# Editing an antibody Fv against an acidic patch of an ANP32 protein

The surface covered by this binder was a patch of short helices and loops on a member of the acidic leucine-rich nuclear phosphoprotein 32 (ANP32) family. Aspartates and glutamates crowded the patch, with a few leucines and a phenylalanine among them. The binder was an antibody Fv of 232 residues.

Target sequence: MENKPMLRLSALISCLKVTELVLDNCKSSNGEIEGLNDSFKELEFLSMANVQLTSLAKLPTLSKLRKLELSDNIISGGLEVLAERCPNLTYLNLSGNKIKDLGTVEALQNLKNLKSLDLFNCEITNLEDYRDSIFDLLQQITYLDGFDQEDNEAPDSEDDDDEGKFLK

Starting design: VH: QVQLVQSGAEVKKPGASVKVSCKASGYTFTDYYLHWVRQAPGQGLEWMGRILAIIGYTKYAPRLQDRVTMTRDTSTSTVYMELSSLRSEDTAVYYCARGSMTGSGGLAYWGQGTTVTVSS VL: DVVMTQSPLSLPVTLGQPASISCKSSQSSPSRFGPDPLNWFQQRPGQSPRRLIYEASNRASGVPDRFSGSGSGTDFTLKISRVEAEDVGVYYCMQKFGKLYTFGQGTRLEIK

Structure prediction before any mutation:
């Protein structure tokens, strides 16, 4: 009697490492995360790009998650859940979402380990002095949209540079 | 429409302080810096500082940072500039200003100005 | 620190003739990710300043097309193709350097 809705997490689990999970270009059910639960305790990288996600409310606790890709979704708020469920995030990509103002991203202040944030193609990038205001608001980050406050590009993967390695 | 309405003219003695207000309307107050710029009689424009409305974070011109304080009240969408230890050379018109919504534009919207006169 | 130098400081112009104002900064403010943050303002007698040009060459809303801005790096120019009586006033350039803002000393335009 159980029909299989759009999320294919179980099939992807059989193909993926326990530390990395990529669900890009799948369809979410009602704009929500389904089938992802607290049993992914070793997950360090999660990607859900272009899955028509509107809400993070069902995000499970992923205490080892360091990198989260959420580009090209329909997220407009509810970012406070990230500090509650993924407190050790160092990289967050929200590019191409519906983030429009500083009040929405203020919740990211509580991600104390956050180092890199991507917001390009969001309406918020149209604010006057957008880069200044994000760095003033989120003083823990080093990189915004791939560059620091002095317009230096973020380092490539850990294989290209011995000095502080980042994943984009 | 964006409007910046400032408090009225002030006359002060040397050594006193002055607090000028700027009430903002017509936009999301917490998404912008508000700036203060002054102009002494017959002189050019001098940038004094800016405040980021959402958290009250400030940056001041180095020449003034020991005497200027900027604050805001988000419940009234109002920014304040206080200048202490006034001197006669602080006689000026004080303007508040906000940037535009179109990227890295400059000071697009200006208040009407507040005349502050410092005389003995 | 950074100085913005305008020339001339006084500019008498015959009505209907062109006018040109120079603004030079003591250091450049290049950005690989955005246009030059150079602005021009007009202040008519007794009025608040009004933005004419932003990002070196973009006219602000409601500014007549006889005003144009150009330049990059450290050298910028404001031009008025045909001066009209209402153009009397003082013109200022301003640029952002880091988190600080610096005005030029102003150019007084008068009809002679």
């Amino acid at each position: 009697m159980e029909n299989k809705p759009m999320l294919r997490l179980s099939a992807l689990i059989s193909c993926l490492k326990v530390t990395e999970l990529v669900l890009d270009n799948c369809k979410s059910s009602n704009g929500e995360i389904e089938g992802l639960n607290d049993s992914f305790k070793e997950l360090e990288f999660l990607s859900m790009a272009n899955v028509q996600l509107t809400s993070l409310a069902k995000l499970p606790t992923l205490s080892k998650l360091r990198k989260l890709e959420l580009s090209d979704n329909i997220i407009s708020g509810g970012l406070e859940v990230l500090a509650e469920r993924c407190p050790n995030l160092t990289y967050l990509n929200l590019s191409g979402n519906k983030i429009k103002d500083l009040g929405t991203v203020e919740a990211l202040q509580n991600l104390k380990n956050l180092k890199s944030l991507d917001l390009f193609n969001c309406e918020i990038t149209n604010l006057e002095d957008y880069r200044d205001s994000i760095f003033d608001l989120l003083q823990q980050i080093t990189y915004l949209d791939g560059f620091d406050q002095e317009d230096n590009e973020a380092p490539d993967s850990e294989d290209d540079d011995d000095e502080g390695k980042f994943l984009k | 429409q964006v409007q910046l309405v400032q408090s009225g003219a002030e006359v002060k003695k040397p050594g006193a302080s002055v607090k000028v207000s700027c009430k903002a309307s017509g936009y999301t107050f917490t998404d912008y810096y508000l700036h203060w710029v002054r102009q002494a009689p017959g002189q050019g424009l001098e940038w004094m500082g800016r405040i980021l409305a959402i958290i009250g974070y400030t940056k001041y011109a180095p020449r003034l940072q020991d005497r200027v304080t900027m604050t805001r009240d988000t419940s009234t969408s109002t920014v304040y500039m206080e200048l202490s230890s006034l001197r006669s050379e602080d006689t000026a018109v004080y303007y508040c200003a906000r940037g535009s919504m179109t990227g890295s534009g400059g000071l697009a919207y200006w208040g009407q100005g507040t005349t502050v006169t410092v005389s003995s | 620190d950074v100085v913005m130098t305008q020339s001339p400081l006084s500019l008498p112009v015959t009505l209907g003739q062109p006018a040109s104002i120079s603004c030079k900064s003591s250091q450049s403010s290049p950005s690989r990710f955005g246009p030059d943050p150079l602005n021009w303002f007009q202040q008519r007698p007794g009025q608040s300043p009004r933005r004419l040009i932003y990002e070196a060459s973009n006219r602000a809303s409601g500014v007549p097309d006889r005003f144009s801005g150009s330049g990059s790096g450290t050298d910028f120019t404001l031009k008025i193709s045909r001066v009209e009586a209402e153009d009397v006033g003082v013109y200022y350039c301003m640029q952002k350097f880091g988190k600080l803002y610096t005005f030029g000393q102003g150019t007084r335009l008068e009809i002679k």

All structures and binding changes here were computed predictions, not laboratory observations. H: and L: mark the binder's heavy and light chains, and residues without a prefix belong to the target. Numbering runs sequentially along each chain and follows no antibody scheme. At each step, a script edited the working design, meaning the best one so far, and the result was compared with it.

## 1. H:D31->N and L:K99->N

Our calculations indicated that H:D31->N with L:K99->N was roughly neutral toward complex formation. In CDR-H1, asparagine replaced a like-charge approach to target D101 with a hydrogen bond and kept the other contacts. In CDR-L3, losing the lysine removed a salt bridge to D136. A gain and a loss may have cancelled, and neither edit was kept.

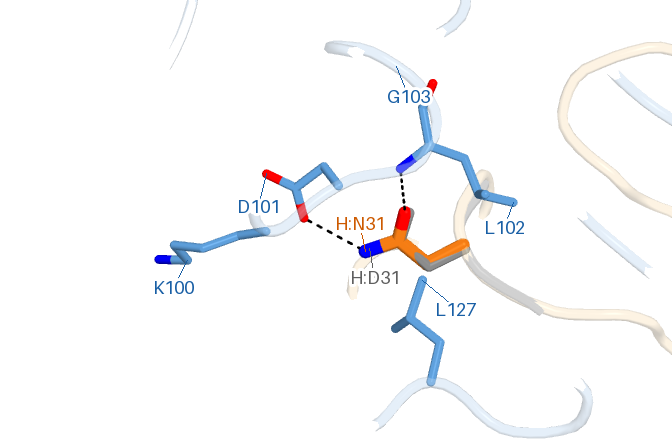
H:D31->N near target D101, L102 and L127, with the old side chain gray, the new one orange and target residues blue. The close-ups each come from a single predicted structure, whose polar contacts are dashed; only those that persist from model to model count as bonds in the text.

## 2. H:Y33->T and H:G103->E

The predicted affinity with H:Y33->T and H:G103->E trailed far behind that of the working design. The CDR-H1 tyrosine had rested against D129, D132 and S133, hydrogen bonding to D136 and the S133 backbone. The variant could not be placed reliably. Threonine probably lacked the reach, and a CDR-H3 glutamate near E128 may have added repulsion.

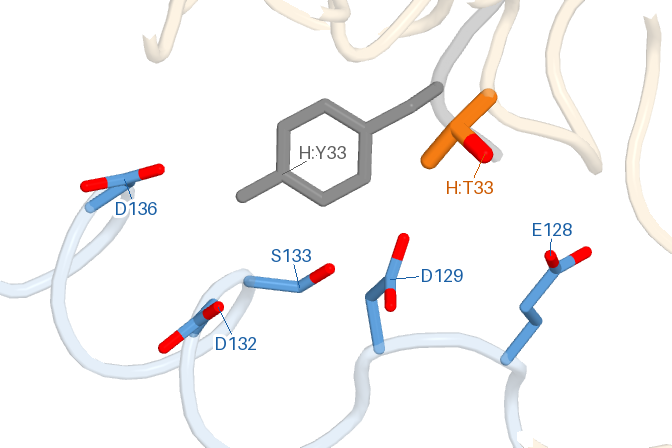
H:Y33->T beside target D129, D132, S133 and D136.

## 3. H:I54->M and L:K99->R

Checked in silico, H:I54->M with L:K99->R looked like a downgrade. The CDR-H2 methionine still met L102 and E106 and also reached target G103. Arginine preserved the D136 salt bridge and added a hydrogen bond to Q149. However, H:D31 lost its packing against target D101. That shift, or the cost of ordering flexible side chains, may have outweighed the additions.

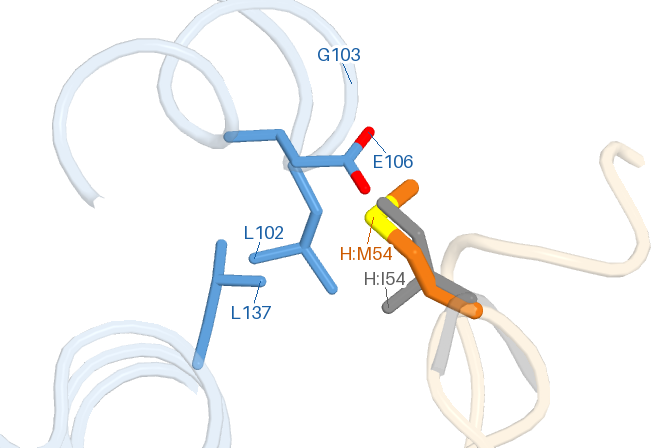
H:I54->M among target L102, G103, E106 and L137.

## 4. H:G103->T and H:G106->A

Our calculations indicated that H:G103->T with H:G106->A disfavored complex formation. Both CDR-H3 positions only grazed E128 before and after, and the H:G105 backbone gained a hydrogen bond to D129, so the contacts did not explain the decline. Glycine allows backbone angles that other residues resist, and this loop may have needed that freedom.

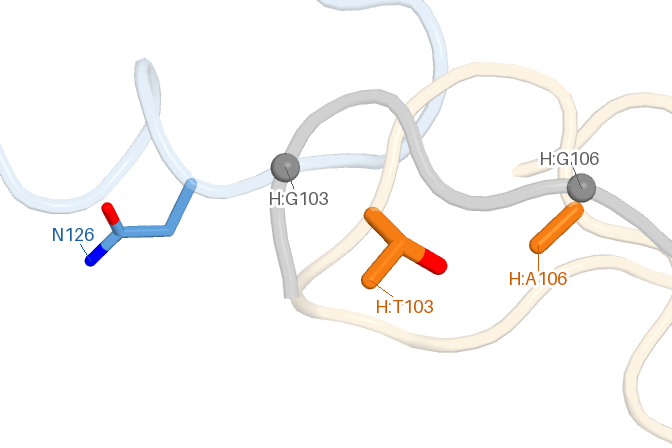
H:G103->T and H:G106->A with target N126.

## 5. H:D31->F and H:Y33->L

The modelled affinity with H:D31->F and H:Y33->L fell far below that of the working design, and no dependable complex emerged. Leucine could not supply the tyrosine's side-chain hydrogen bonds, while phenylalanine put a bulky nonpolar ring where aspartate had bonded to the L102 backbone. Either edit could have been responsible.

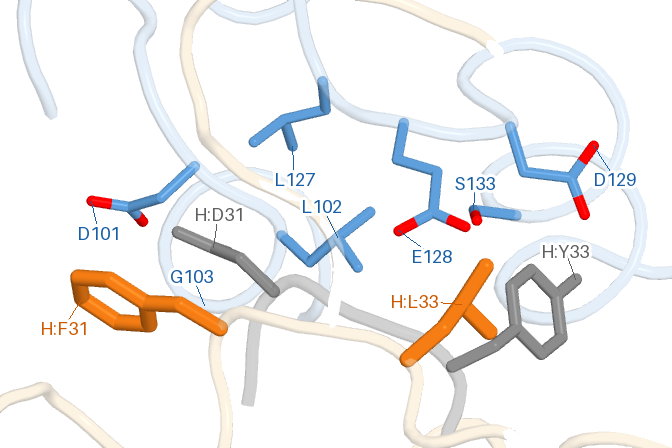
H:D31->F and H:Y33->L near target D101, L102, L127, D129 and S133.

## 6. H:Y57->N and L:F33->Y

In silico, H:Y57->N with L:F33->Y looked like a wash. Asparagine maintained the CDR-H2 contact with D136, which H:I55 now touched as well. The new CDR-L1 tyrosine gave up the phenylalanine's contacts with F147 and D151, suggesting that these were either modest contributors or compensated for. The working design stayed unchanged.

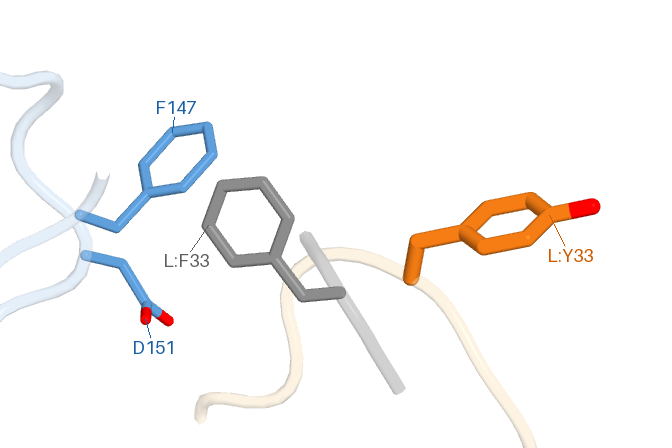
L:F33->Y with target F147 and D151.

## 7. H:D31->I and L:R32->N

Our calculations indicated that H:D31->I with L:R32->N strongly disfavored complex formation, leaving the binding geometry uncertain. L:R32 had only brushed D151, although replacing it removed a positive charge near an acidic surface. As in step 5, a hydrophobic residue replaced H:D31, hinting that the site beside the L102 backbone preferred a polar partner. Neither step isolated that effect.

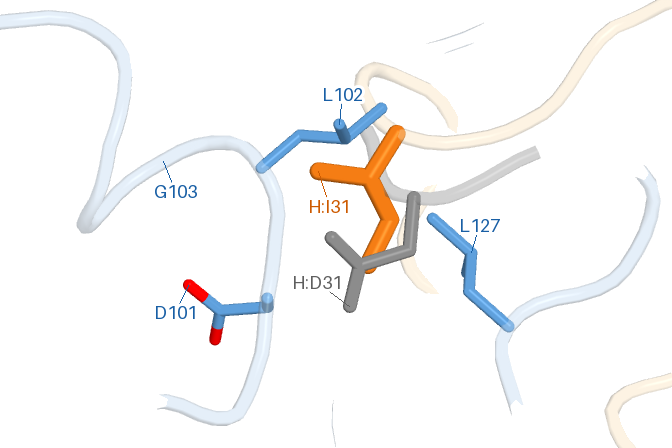
H:D31->I beside target D101, L102, G103 and L127.

## 8. H:Y33->R and H:R98->I

The computed affinity with H:Y33->R and H:R98->I lagged far behind that of the working design. Arginine might seem suited to the aspartates around H:Y33, but it has a very different shape, and the model found no convincing arrangement. H:R98 had made no lasting target contact, so any harm from replacing it was probably indirect, perhaps through the base of CDR-H3.

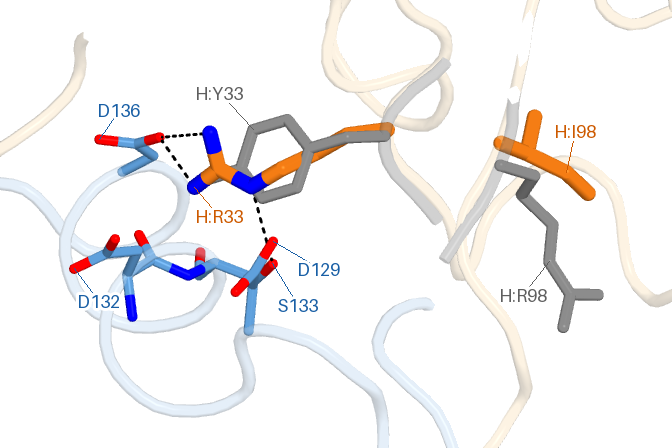
H:Y33->R and H:R98->I with target D129, D132, S133 and D136.

## 9. H:Y33->L and H:S100->Y

Checked computationally, H:Y33->L with H:S100->Y looked like a major downgrade, with no trustworthy placement on the target. A new tyrosine in CDR-H3, where serine had skimmed E128, did not make up for the one removed from CDR-H1. Its bulk may also have crowded the loop.

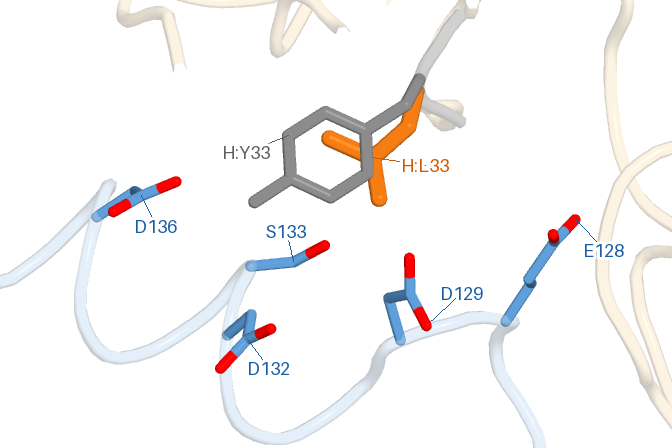
H:Y33->L near target E128, D129, D132, S133 and D136.

## 10. H:Y57->K and H:S100->G

Our calculations indicated that H:Y57->K with H:S100->G favored complex formation. Lysine stayed against D136 and added a salt bridge to it. Glycine formed a backbone hydrogen bond to E128, which serine had hardly reached, perhaps because the loop could now settle closer. Either could have helped, and both edits entered the working design.

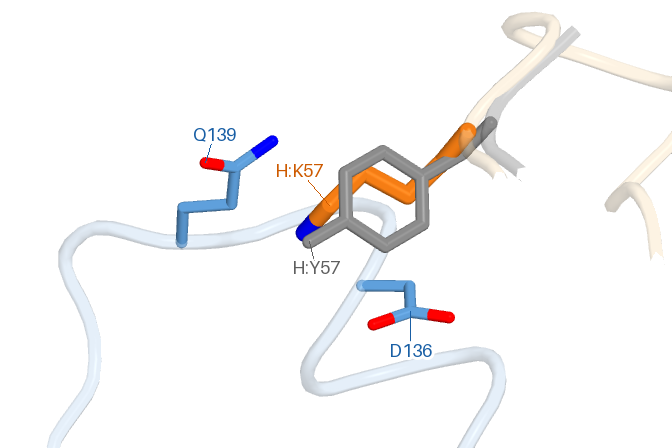
H:Y57->K beside target D136 and Q139.

## 11. H:K57->Y

The predicted affinity conferred by H:K57->Y trailed that of the working design. The restored tyrosine still leaned on D136 but could not form the salt bridge. Because this edit came alone, it suggested that the charge pair was useful in this background. Lysine stayed.

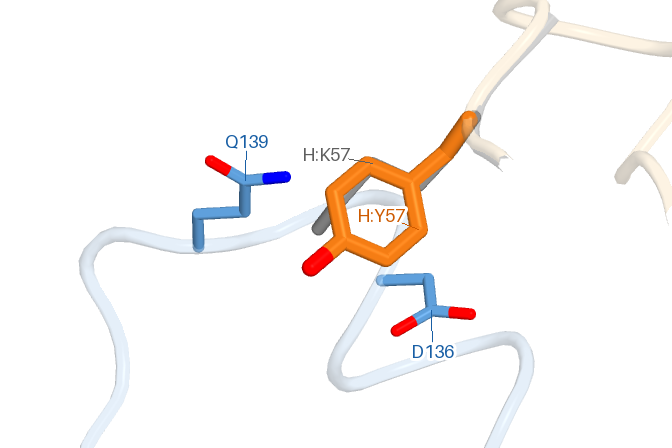
H:K57->Y beside target D136 and Q139.

## 12. L:K96->H and L:K99->Q

In silico, L:K96->H with L:K99->Q looked like a severe downgrade. These CDR-L3 lysines had formed salt bridges to D132 and D136, respectively, and with largely neutral replacements the complex could not be modelled with confidence. Losing L:K99 had been tolerated in step 1 alongside a different edit, so the likelier problem was losing L:K96 or both charges together.

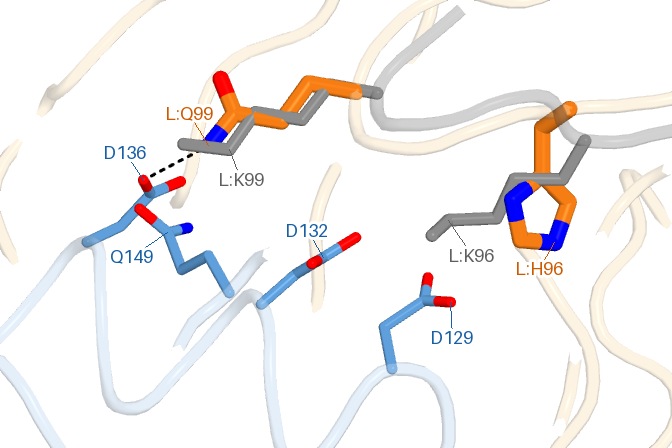
L:K96->H and L:K99->Q near target D129, D132, D136 and Q149.

## 13. H:K57->Y and H:M101->D

Our calculations indicated that H:K57->Y with H:M101->D favored complex formation. Tyrosine again gave up the D136 salt bridge, and since that edit alone had been unfavorable in step 11, the credit went to H:M101->D.

Methionine had made only glancing contact with E128, whereas H:D101 bonded to it backbone to backbone. The backbones of H:G103 and H:G105 also gained hydrogen bonds to D129. An extra acid would seem a poor match for this surface, but the new contacts used the binder's main chain, suggesting that aspartate helped by shaping CDR-H3. Both edits were carried forward.

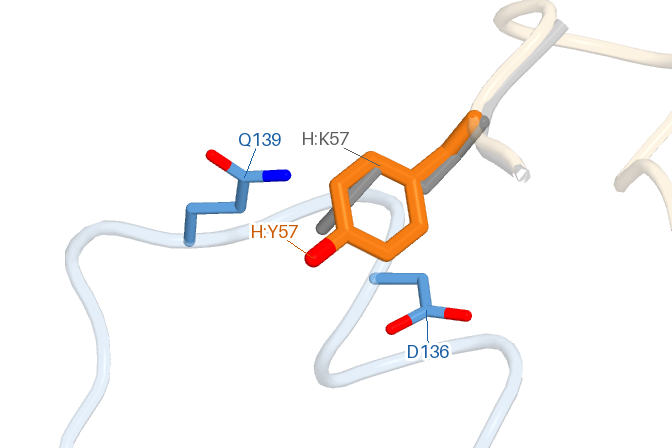
H:K57->Y with target D136 and Q139.

## 14. H:I55->N

The modelled affinity conferred by H:I55->N exceeded that of the working design. Asparagine kept the contact with L137 and added a hydrogen bond to the D136 backbone, which an isoleucine side chain cannot make. Nearby, H:R50 gained a salt bridge to D136 and H:L52 settled against the same residue. CDR-H2 appeared to fit the helix more closely, and the edit was kept.

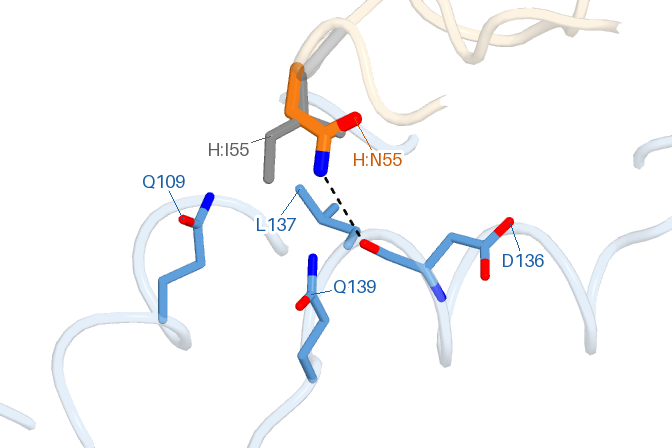
H:I55->N among target Q109, D136, L137 and Q139.

## 15. H:L52->I and L:R32->W

Checked in silico, H:L52->I with L:R32->W looked like a large downgrade. Leucine had sat against S133 and D136, but isoleucine, which branches nearer the backbone, scarcely met them, and H:N55 lost contact with L137. L:R32 by now lay against F147 and D151 and bonded to the D151 backbone, whereas tryptophan retained only the D151 packing. Both sites lost contacts, so neither edit could take all the blame.

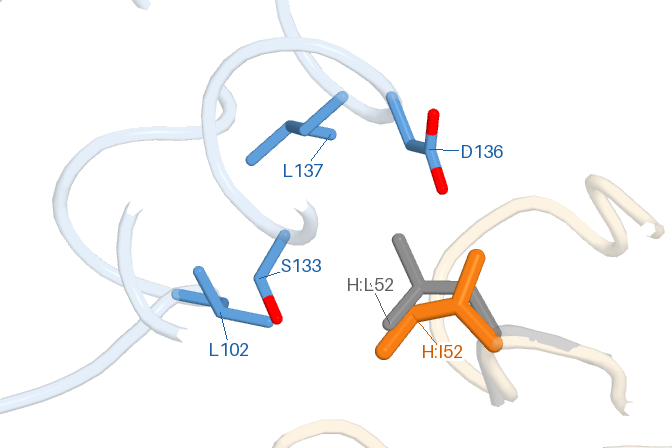
H:L52->I near target L102, S133, D136 and L137.

## 16. L:F33->Y

Our calculations indicated that L:F33->Y was about neutral toward complex formation. Phenylalanine had nestled against R131, F147 and D151. Tyrosine kept the R131 packing and traded the rest for hydrogen bonds to R131 and D151, apparently an even exchange. Phenylalanine stayed.

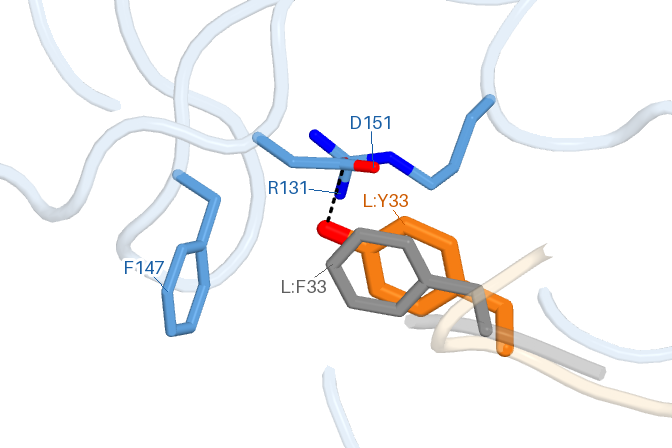
L:F33->Y beside target R131, F147 and D151.

## 17. H:L52->N and H:G100->N

The predicted affinity with H:L52->N and H:G100->N fell far short of that of the working design, and no reliable bound structure was obtained. One asparagine may have weakened the leucine's fit against S133 and D136. The other may have disturbed the backbone geometry that let glycine bond to E128.

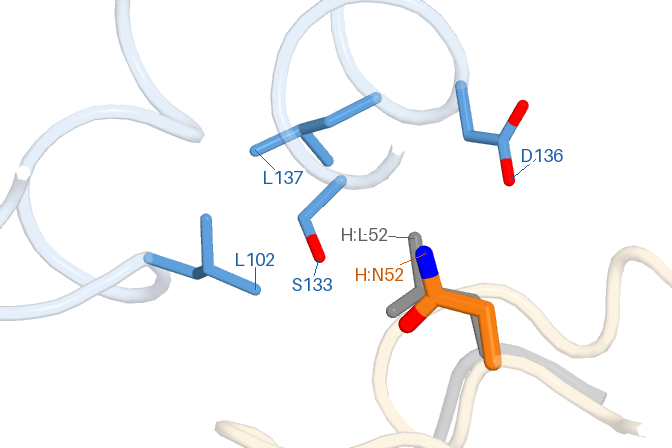
H:L52->N near target L102, S133, D136 and L137.

## The final design

The best design overall came from step 14. It carried H:I55->N, H:S100->G and H:M101->D, with H:Y57 back as it began. Its predicted binding was far better than that of the start, and its interface was modelled with confidence.

Final design: VH: QVQLVQSGAEVKKPGASVKVSCKASGYTFTDYYLHWVRQAPGQGLEWMGRILAINGYTKYAPRLQDRVTMTRDTSTSTVYMELSSLRSEDTAVYYCARGGDTGSGGLAYWGQGTTVTVSS VL: DVVMTQSPLSLPVTLGQPASISCKSSQSSPSRFGPDPLNWFQQRPGQSPRRLIYEASNRASGVPDRFSGSGSGTDFTLKISRVEAEDVGVYYCMQKFGKLYTFGQGTRLEIK

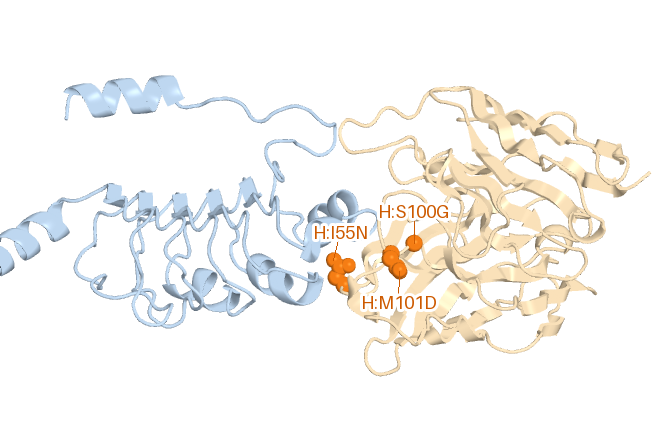
The final complex, with the target pale blue, the binder pale orange and side chains that differ from the start as orange spheres.

## What this target wanted from a binder

The predictions favored positive side chains placed directly against D129, D132 and D136, supplied by H:R50, L:K96 and L:K99. Lysine also beat tyrosine at H:57, though it was never tried alongside H:D101. Beside these charges, H:Y33 combined ring packing with hydrogen bonding. Every variant lacking it fared far worse, although each carried a second edit.

Along E128 and D129, the predictions favored a glycine-rich CDR-H3 that offered its backbone for hydrogen bonds, with glycine at H:100 and aspartate at H:101. In CDR-H2, the preferred combination was leucine at H:52 and isoleucine at H:54 for packing, plus asparagine at H:55 to reach the target backbone. L:33 accepted either phenylalanine or tyrosine.

The changes to avoid, judging from paired edits, were replacing H:Y33 or H:L52, putting a hydrophobic residue at H:31, enlarging the CDR-H3 glycines and neutralizing both CDR-L3 lysines. Even on this acidic surface, predicted binding seemed to depend more on charge placement and loop fit than on net positive charge.